# Side-chain requirements for a nanobody against an Acinetobacter DUF2158 protein

A surface made of β-strands poses an awkward chemical problem, because it offers exposed backbone groups and a patchwork of greasy and polar side chains. A binder must cover the greasy ones without depriving the polar groups of hydrogen-bond partners. This study examined such a site on a DUF2158 domain-containing protein from Acinetobacter. All structures and binding effects described here were computed, not measured.

Target sequence: MGIQAEVSFQPGDVVKLKSGGVKMTVSHQTSADSYFCVWFNKNDDLQSTTVKVNVLEACKEPERSQAAPLKTQHSW

Starting nanobody: QVQLVESGGGLVQAGGTLKLSCAASGSSFNLNVAAWYRQAPGKQRELVASILGYDNINYADSVKGRFTISKDNAENTLYLRMNSLKPEDTAVYYCKALEPSRGGGELYWGQGTQVTVSS

The two are predicted to dock like this:
């Protein structure tokens, strides 16, 4: 039972997996420990997945950009 | 059972304005995860505008400044206002939106509405 850091997100928060990868937007909470997240792939197709909170981290450092090099999904 | 229905398309002269609507039937949609796409004849479907979350709105470069995506939560409806229309905007326009559910959600396509811009 140890105390884990309590991490929670709000709809609209930008997150990524702690292991790296694309930036995703939190849509809503699906269970006590999981969130539905969405993003656009390189073909501009809207994608989604349910992800446990313990593998997510917030994207907080926009000026240094720790995010994967994401293509924006628009206009190409 | 759950359907997204686009409306508001039609024939318009270049420089004109149209407002497309995408309404859900059967259940509520999460209009904080929604997008408009278009497909011109012989072309691949392309993203036009999107809402991802409360403030994350994006537009294709070809429509920036002319098109505005918006929503009305009371009517559970997504909109695309298209100003300064050009012949190259001629396409079938589709909406795509999230229906949330226990355990995740599903993304649904609408059936499309034709927009034709004459010169």
């Amino acid at each position: 039972m140890g105390i884990q850091a309590e991490v929670s997100f709000q709809p609209g928060d930008v997150v990524k997996l702690k292991s790296g990868g694309v930036k995703m937007t939190v849509s809503h909470q699906t269970s006590a420990d999981s969130y539905f997240c969405v993003w656009f792939n390189k073909n501009d197709d809207l994608q989604s997945t349910t992800v446990k909170v313990n593998v997510l981290e917030a994207c907080k450092e926009p000026e240094r950009s720790q995010a994967a090099p994401l293509k924006t999904q628009h206009s190409w | 059972q759950v359907q997204l229905v686009e409306s508001g398309g039609g024939l318009v002269q270049a420089g004109g304005t149209l407002k497309l609507s995408c309404a859900a039937s059967g259940s509520s949609f999460n209009l904080n995860v929604a997008a408009w796409y278009r497909q011109a004849p012989g072309k691949q479907r392309e993203l036009v505008a999107s809402i991802l979350g409360y403030d994350n709105i994006n537009y294709a470069d070809s429509v920036k400044g002319r098109f505005t995506i918006s929503k009305d939560n009371a009517e559970n409806t997504l909109y695309l206002r298209m100003n300064s229309l050009k012949p190259e905007d001629t396409a079938v326009y589709y909406c795509k939106a999230l229906e949330p559910s226990r355990g995740g959600g599903e993304l649904y396509w609408g059936q499309g509405t034709q927009v034709t811009v004459s010169s």

Residues are numbered sequentially along each chain, without an antibody numbering scheme. At the outset, the nanobody's framework and CDR2 lay against target Phe40, while CDR3 reached target His28, Phe36 and Leu46. Each trial edited the best design so far, initially the starting nanobody, and was compared with it.

## 1. G53P and L107M

Gly53 in CDR2 grazed target Gly12 and Thr25, and Leu107 in CDR3 packed against target Leu46 and Gln47. Predicted affinity after G53P and L107M stood about level with that of the starting design, which was retained. Pro53 rested on target Pro11 and Thr25, but Met107 kept only Leu46, and the nanobody shifted, its Val33 leaving target Ser27. Gains and losses may have cancelled.

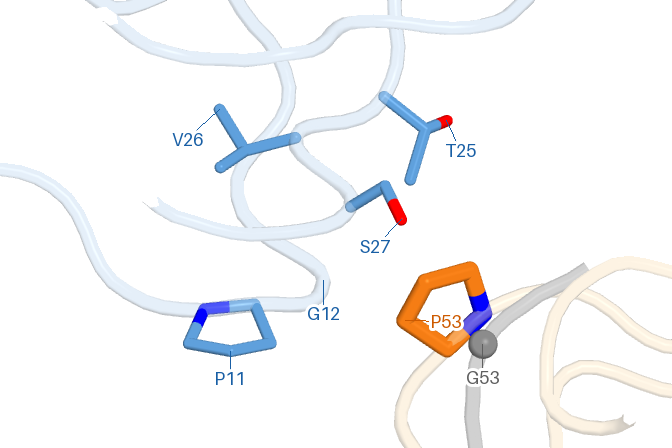
G53P near target Pro11, Gly12 and Thr25, with the old side chain gray, the new one orange and target residues blue. Only one of the repeated predictions is pictured each time, with dashes for its possible hydrogen bonds; only those that persist from model to model count as bonds in the text.

## 2. N58F, S101T and G103K

Asn58 in CDR2 lay against target His74. In CDR3, Ser101 brushed target His28 and the Gly103 backbone hydrogen-bonded to target Thr50. N58F, S101T and G103K together largely spared predicted affinity and were not adopted. In a shifted pose, Phe58 met target Trp76 instead, while Thr101 and Lys103 reproduced the old contacts. The bond at 103 presumably survived because it used the backbone.

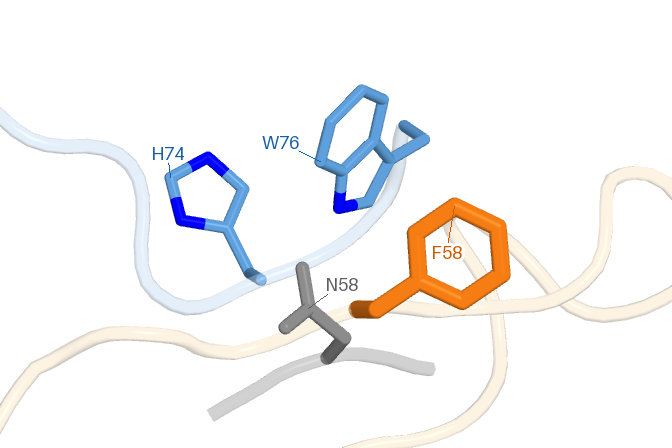
N58F beside target His74 and Trp76.

## 3. G103L

G103L alone placed a greasy side chain on the glycine that bonded to target Thr50. When it was introduced, predicted binding held steady, and the starting design remained the best. Leu103 only skimmed target Thr30 and Thr50. The pose moved, taking nanobody Val33 off target Ser27, while the backbone of nanobody Ser101 gained a hydrogen bond to target His28, which perhaps made up for the one lost.

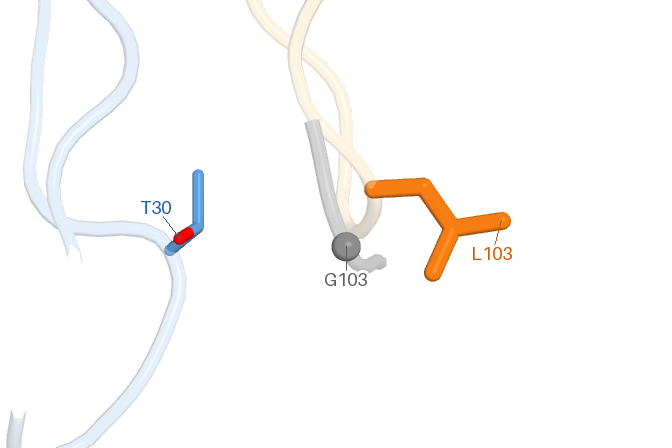
G103L beside target Thr30.

## 4. S50G and L98Y

Ser50 in CDR2 and Leu98 in CDR3 each packed against a target ring, Phe40 and Phe36 respectively. The variant carrying S50G and L98Y was predicted to bind less tightly than the starting design and was discarded. No reliable binding arrangement emerged. Glycine may have left a gap over one ring, or tyrosine may have crowded the other; the effects could not be separated.

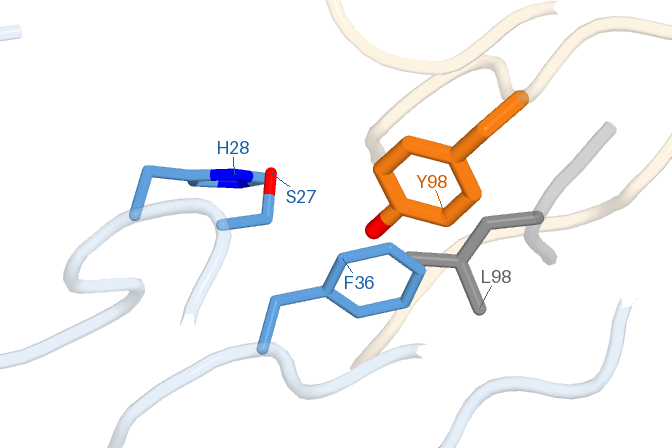
L98Y with target Ser27, His28 and Phe36.

## 5. G105Q

G105Q added a polar side chain to a CDR3 glycine that lightly touched target Phe36. The prediction classed this edit as affinity-reducing, and it was dropped. The variant could not be placed on the target with confidence. Since the edit stood alone, glycine probably mattered here, either by leaving room beside the ring or by allowing a backbone turn that other residues disfavor.

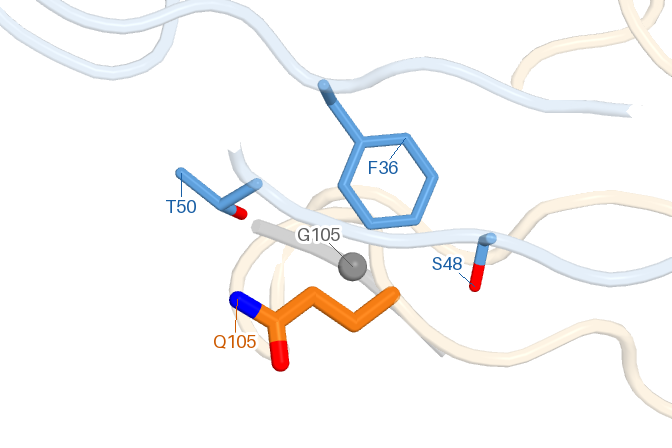
G105Q, laid onto the earlier design's pose, near target Phe36, Ser48 and Thr50.

## 6. Y54E

Tyr54 in CDR2 packed against target Pro11. When Y54E was tried, modelled binding held steady, and the edit was not kept. Glu54 found no lasting partner on the target. Aromatic rings often stack favorably on proline, but this pairing apparently contributed little.

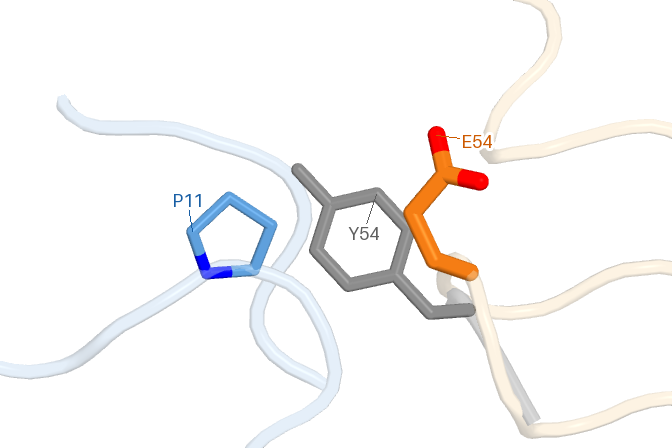
Y54E beside target Pro11.

## 7. N30D, V33I and P100R

In CDR1, Asn30 brushed target Ser27 and His28, and Val33 packed against target Ser27 and Val38. Pro100 in CDR3 rested on target His28. Predicted affinity after N30D, V33I and P100R stood above that of the starting design, and the variant became the best design so far. Asp30 grazed only Ser27, while Ile33 and Arg100 kept their predecessors' partners. Isoleucine's extra carbon may have filled the space over Val38 better, but the contacts did not explain the gain or single out an edit.

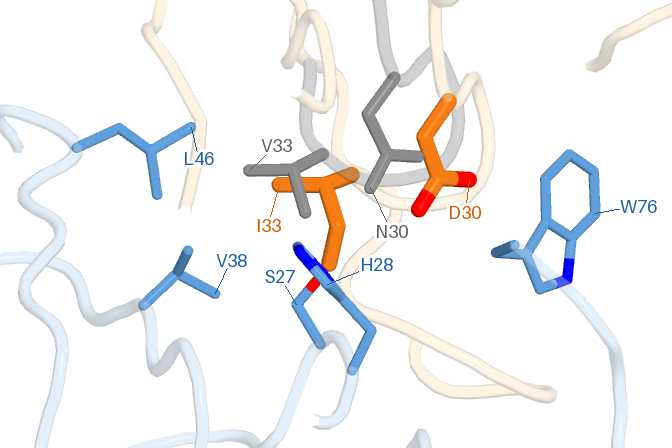
V33I and N30D near target Ser27, His28, Val38 and Leu46.

## 8. R100I

R100I replaced the new arginine, which lay against target His28, with an uncharged, branched residue. The edit spared predicted affinity, and arginine was retained. Ile100 packed against the same histidine, suggesting that the preceding gain had not depended on a positive charge here.

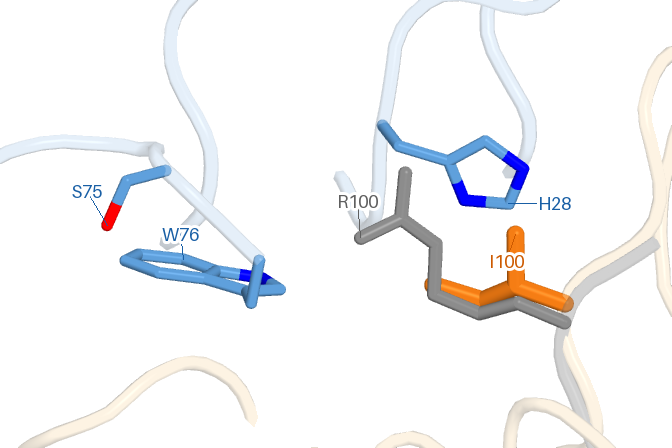
R100I with target His28, Ser75 and Trp76.

## 9. G53S

Gly53 now made only a glancing contact, with target Gly12. When G53S was introduced into the best design so far, predicted binding improved, and the edit was carried forward. Ser53 itself still only grazed Gly12, but its nanobody neighbor Leu52 regained packing against target Thr25. The benefit was probably indirect, with serine steadying CDR2 in a shape that presented the leucine well.

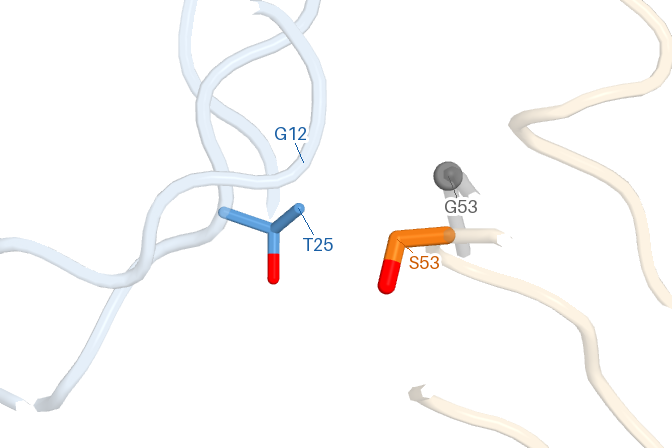
G53S beside target Gly12 and Thr25.

## 10. L98N

L98N exchanged the leucine on target Phe36 for a polar residue of similar size. The complex was predicted to be far weaker than that of the best design so far, so leucine stayed. No dependable pose was found. An amide is costly to strip of water and gains little against a phenyl ring. Together with the tyrosine tested in trial 4, this suggested a need for a nonpolar side chain of moderate size.

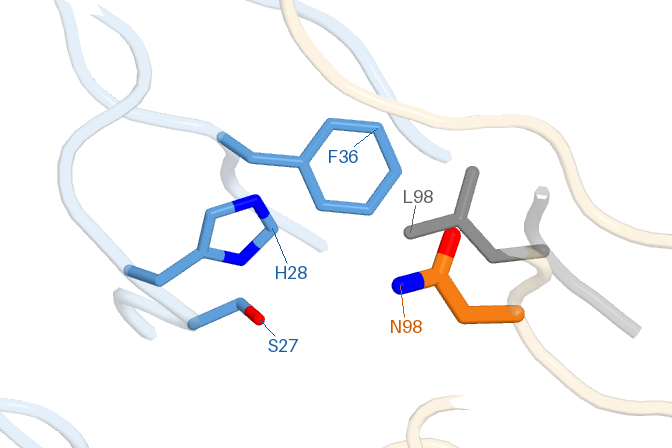
L98N with target Ser27, His28 and Phe36.

## 11. I33M, G104P and G105T

Ile33 packed against target Val38, the Gly104 backbone hydrogen-bonded to target His28, and Gly105 skimmed target Phe36. The combination of I33M, G104P and G105T was predicted to be strongly affinity-reducing and was rejected. It yielded no credible arrangement of the complex. Proline lacks a backbone NH and restricts a loop, and replacing Gly105 had already been unfavorable, so distortion of CDR3 was plausible, although methionine could also have contributed.

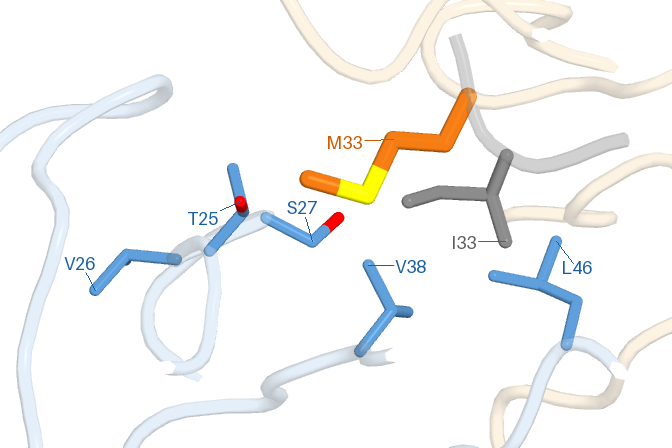
I33M with target Thr25, Ser27, Val38 and Leu46.

## 12. Y54R and L107F

By this stage Tyr54 had no persistent target contact, and Leu107 packed only against target Leu46. With Y54R and L107F, modelled binding rose, and the variant became the best design so far. Arg54 likewise had no stable partner, whereas Phe107 spread across target Val38, Leu46, Gln47 and Ser48. A broad ring suits such a patch of aliphatic and uncharged polar residues, making phenylalanine the likelier cause, though it was not tested alone.

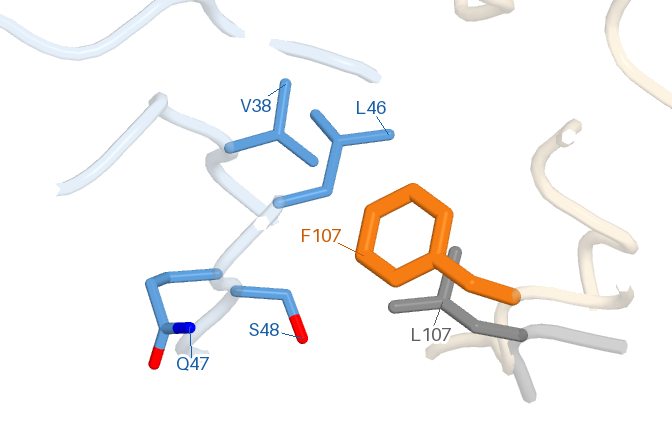
L107F with target Val38, Leu46, Gln47 and Ser48.

## 13. R100H

Arg100 now both packed against and hydrogen-bonded to target His28. Predicted affinity after R100H stood level with that of the best design so far, which kept its arginine. His100 made both kinds of contact. Since isoleucine had also been tolerated, the position seemed to accept quite different ways of covering the target's histidine.

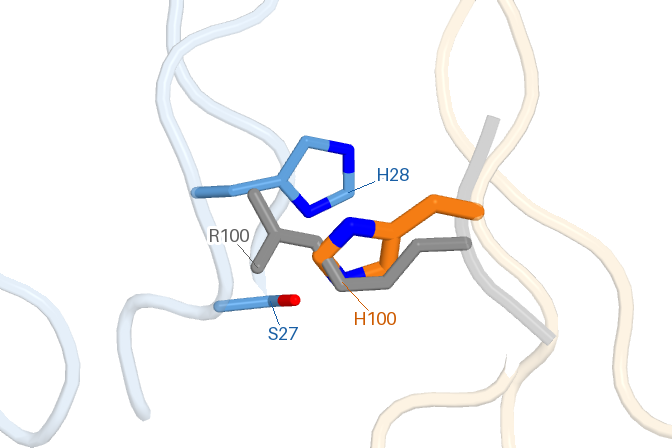
R100H beside target Ser27 and His28.

## 14. I33L and F107I

Ile33 lay on target Ser27 and Val38, and Phe107 covered target Val38 and Leu46 to Ser48. I33L and F107I together severely compromised predicted affinity and were discarded. The binding mode could no longer be resolved. Both replacements were hydrophobic, so shape probably mattered: leucine moved the branch point at 33, and isoleucine lacked the breadth of the ring at 107. Either could have been responsible.

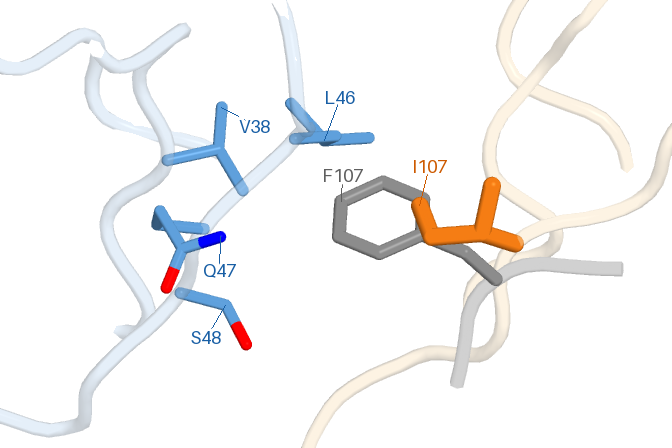
F107I with target Val38, Leu46, Gln47 and Ser48.

## 15. S50R, S53T and F107V

Ser50 rested on target Phe40, Ser53 had settled against target Gly12, and Phe107 covered the patch around target Leu46. When S50R, S53T and F107V were introduced, predicted binding declined sharply, and none was kept. Arg50 and Thr53 retained the old partners, but Val107 reached only Leu46. The nanobody shifted, bringing its Ile33 onto target Leu46 and lifting its framework Leu47 off target Phe40. Lost coverage at 107 and crowding by the long arginine were both plausible causes.

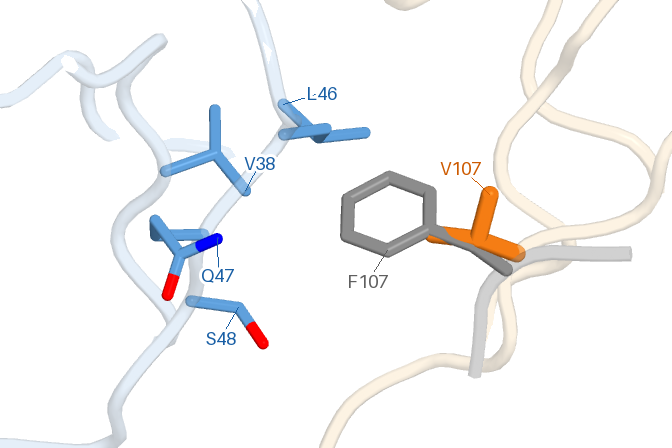
F107V with target Val38, Leu46, Gln47 and Ser48.

## 16. S53Y and F107P

S53Y enlarged the serine on target Gly12, while F107P replaced the ring spanning target Val38 and Leu46 to Ser48. This variant was predicted to bind far less tightly than the best design so far and was set aside. Tyr53 packed against target Pro11 and Gly12 and hydrogen-bonded to the backbone of target Ser27. Nanobody Ile33 and Ala35 also gained contacts, with target Leu46 and Phe40 respectively. Pro107, however, scarcely reached Leu46, and that loss may have outweighed the additions.

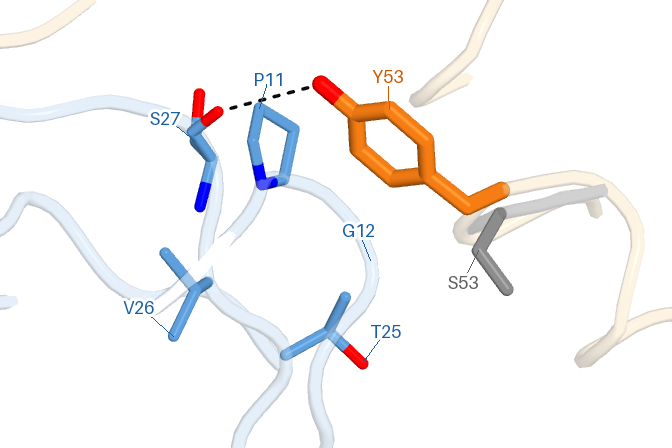
S53Y with target Pro11, Gly12, Thr25 and Ser27.

## 17. I33M, S101P and R102L

Ile33 packed against target Ser27 and Val38, the Ser101 backbone bonded to target His28, and Arg102 grazed target Thr30. The prediction marked I33M, S101P and R102L as strongly affinity-reducing, and they were not adopted. Met33 added target Thr25 to its partners, and nanobody Asn56 hydrogen-bonded to that threonine. Yet neither Pro101 nor Leu102 held a contact, and in the shifted pose nanobody Phe107 lost target Gln47 and Ser48. Proline may have unseated CDR3, or methionine may have displaced the nanobody.

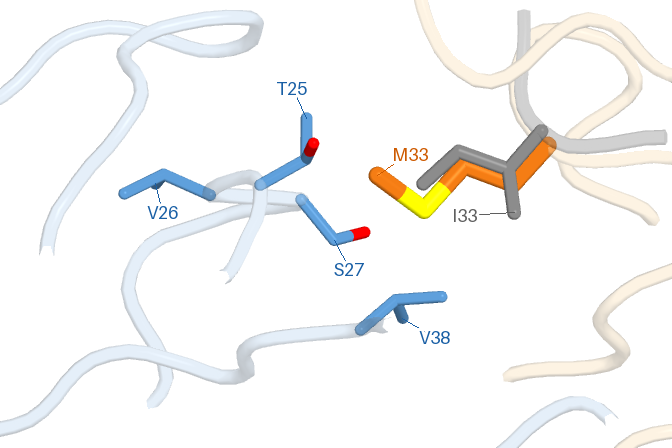
I33M with target Thr25, Ser27 and Val38.

## 18. S53L, N58R and R100N

Ser53 lay on target Gly12, Asn58 had no lasting partner, and Arg100 packed against and bonded to target His28. When S53L, N58R and R100N were tried, modelled binding dropped steeply, and the variant was rejected. Leu53 reached target Pro11 and Gly12, and Asn100 kept the packing but lost the bond. Nanobody Arg58 and Arg54 formed salt bridges with target Asp44 and Asp13 respectively. However, the pose moved, separating nanobody Leu52 from target Thr25 and nanobody Phe107 from target Gln47 and Ser48. The salt bridges, probably weakened by water, seemed a poor exchange for that packing.

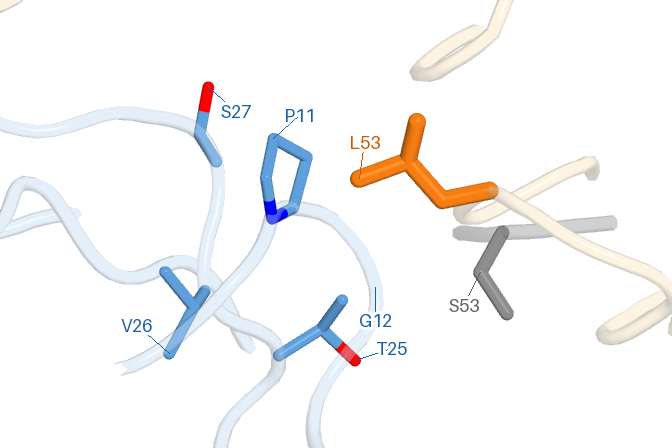
S53L with target Pro11, Gly12 and Thr25.

## 19. G105V and F107N

Gly105 skimmed target Phe36, and Phe107 lay across target Val38 and Leu46 to Ser48. Predicted affinity after G105V and F107N stood far below that of the best design so far, and both edits were discarded. No trustworthy pose remained. Valine may have crowded or strained the loop, and asparagine would have covered a partly greasy patch poorly.

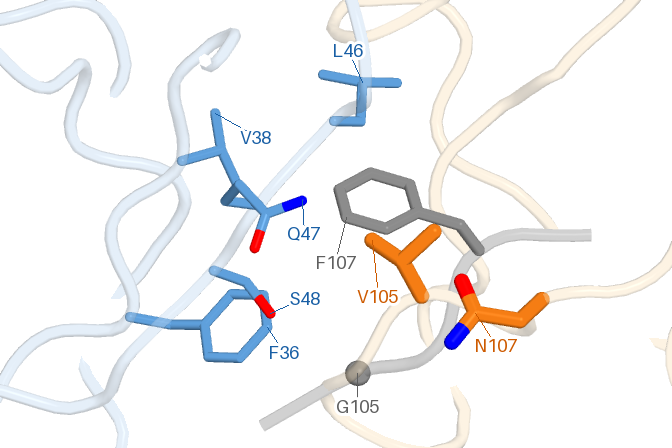
F107N and G105V, laid onto the earlier design's pose, near target Phe36, Val38 and Leu46 to Ser48.

## What the predictions favor at this site

The best design overall came from trial 12 and carried N30D, V33I, G53S, Y54R, P100R and L107F. Its predicted binding was far better than that of the starting nanobody, and its interface was modelled with moderate confidence.

Final nanobody: QVQLVESGGGLVQAGGTLKLSCAASGSSFDLNIAAWYRQAPGKQRELVASILSRDNINYADSVKGRFTISKDNAENTLYLRMNSLKPEDTAVYYCKALERSRGGGEFYWGQGTQVTVSS

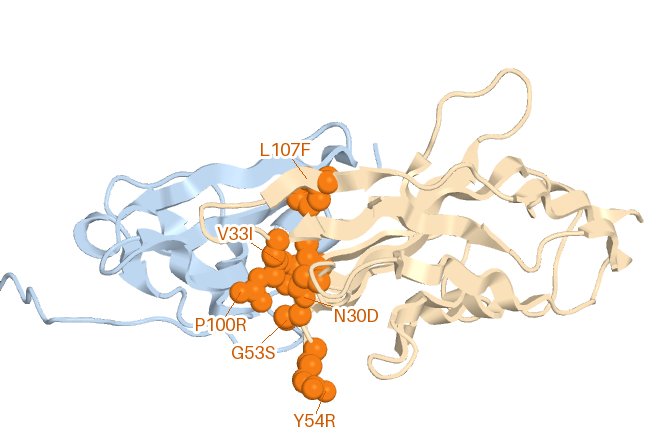
The final complex, with the target pale blue, the nanobody pale orange and side chains that differ from the start shown as orange spheres.

The predictions favored close-fitting nonpolar cover for the target's strands: nanobody Leu98 on target Phe36, Ile33 on target Ser27 and Val38, and a broad ring at 107 over target Val38 and Leu46 to Ser48. The case for Leu98 rested on a single edit, whereas positions 33 and 107 were only changed in combinations. Nanobody Leu47, Ser50 and Leu52 surrounded target Phe40, and a small serine at 53 appeared to support CDR2. Hydrogen bonds completed the interface, from framework Tyr37 to the backbone of target Asp44, and from Arg100 and the backbones of Ser101 and Gly104 to target His28.

Nanobody positions 54, 100 and 103 tolerated varied side chains. The predictions disfavored a polar residue at 98, any tested replacement of Gly105 and, less conclusively, giving up Phe107 or Ile33, altering Ser50 or placing proline at 101 or 104. They also argued against adding salt bridges or bulk in CDR2 at the cost of the packing around target Leu46.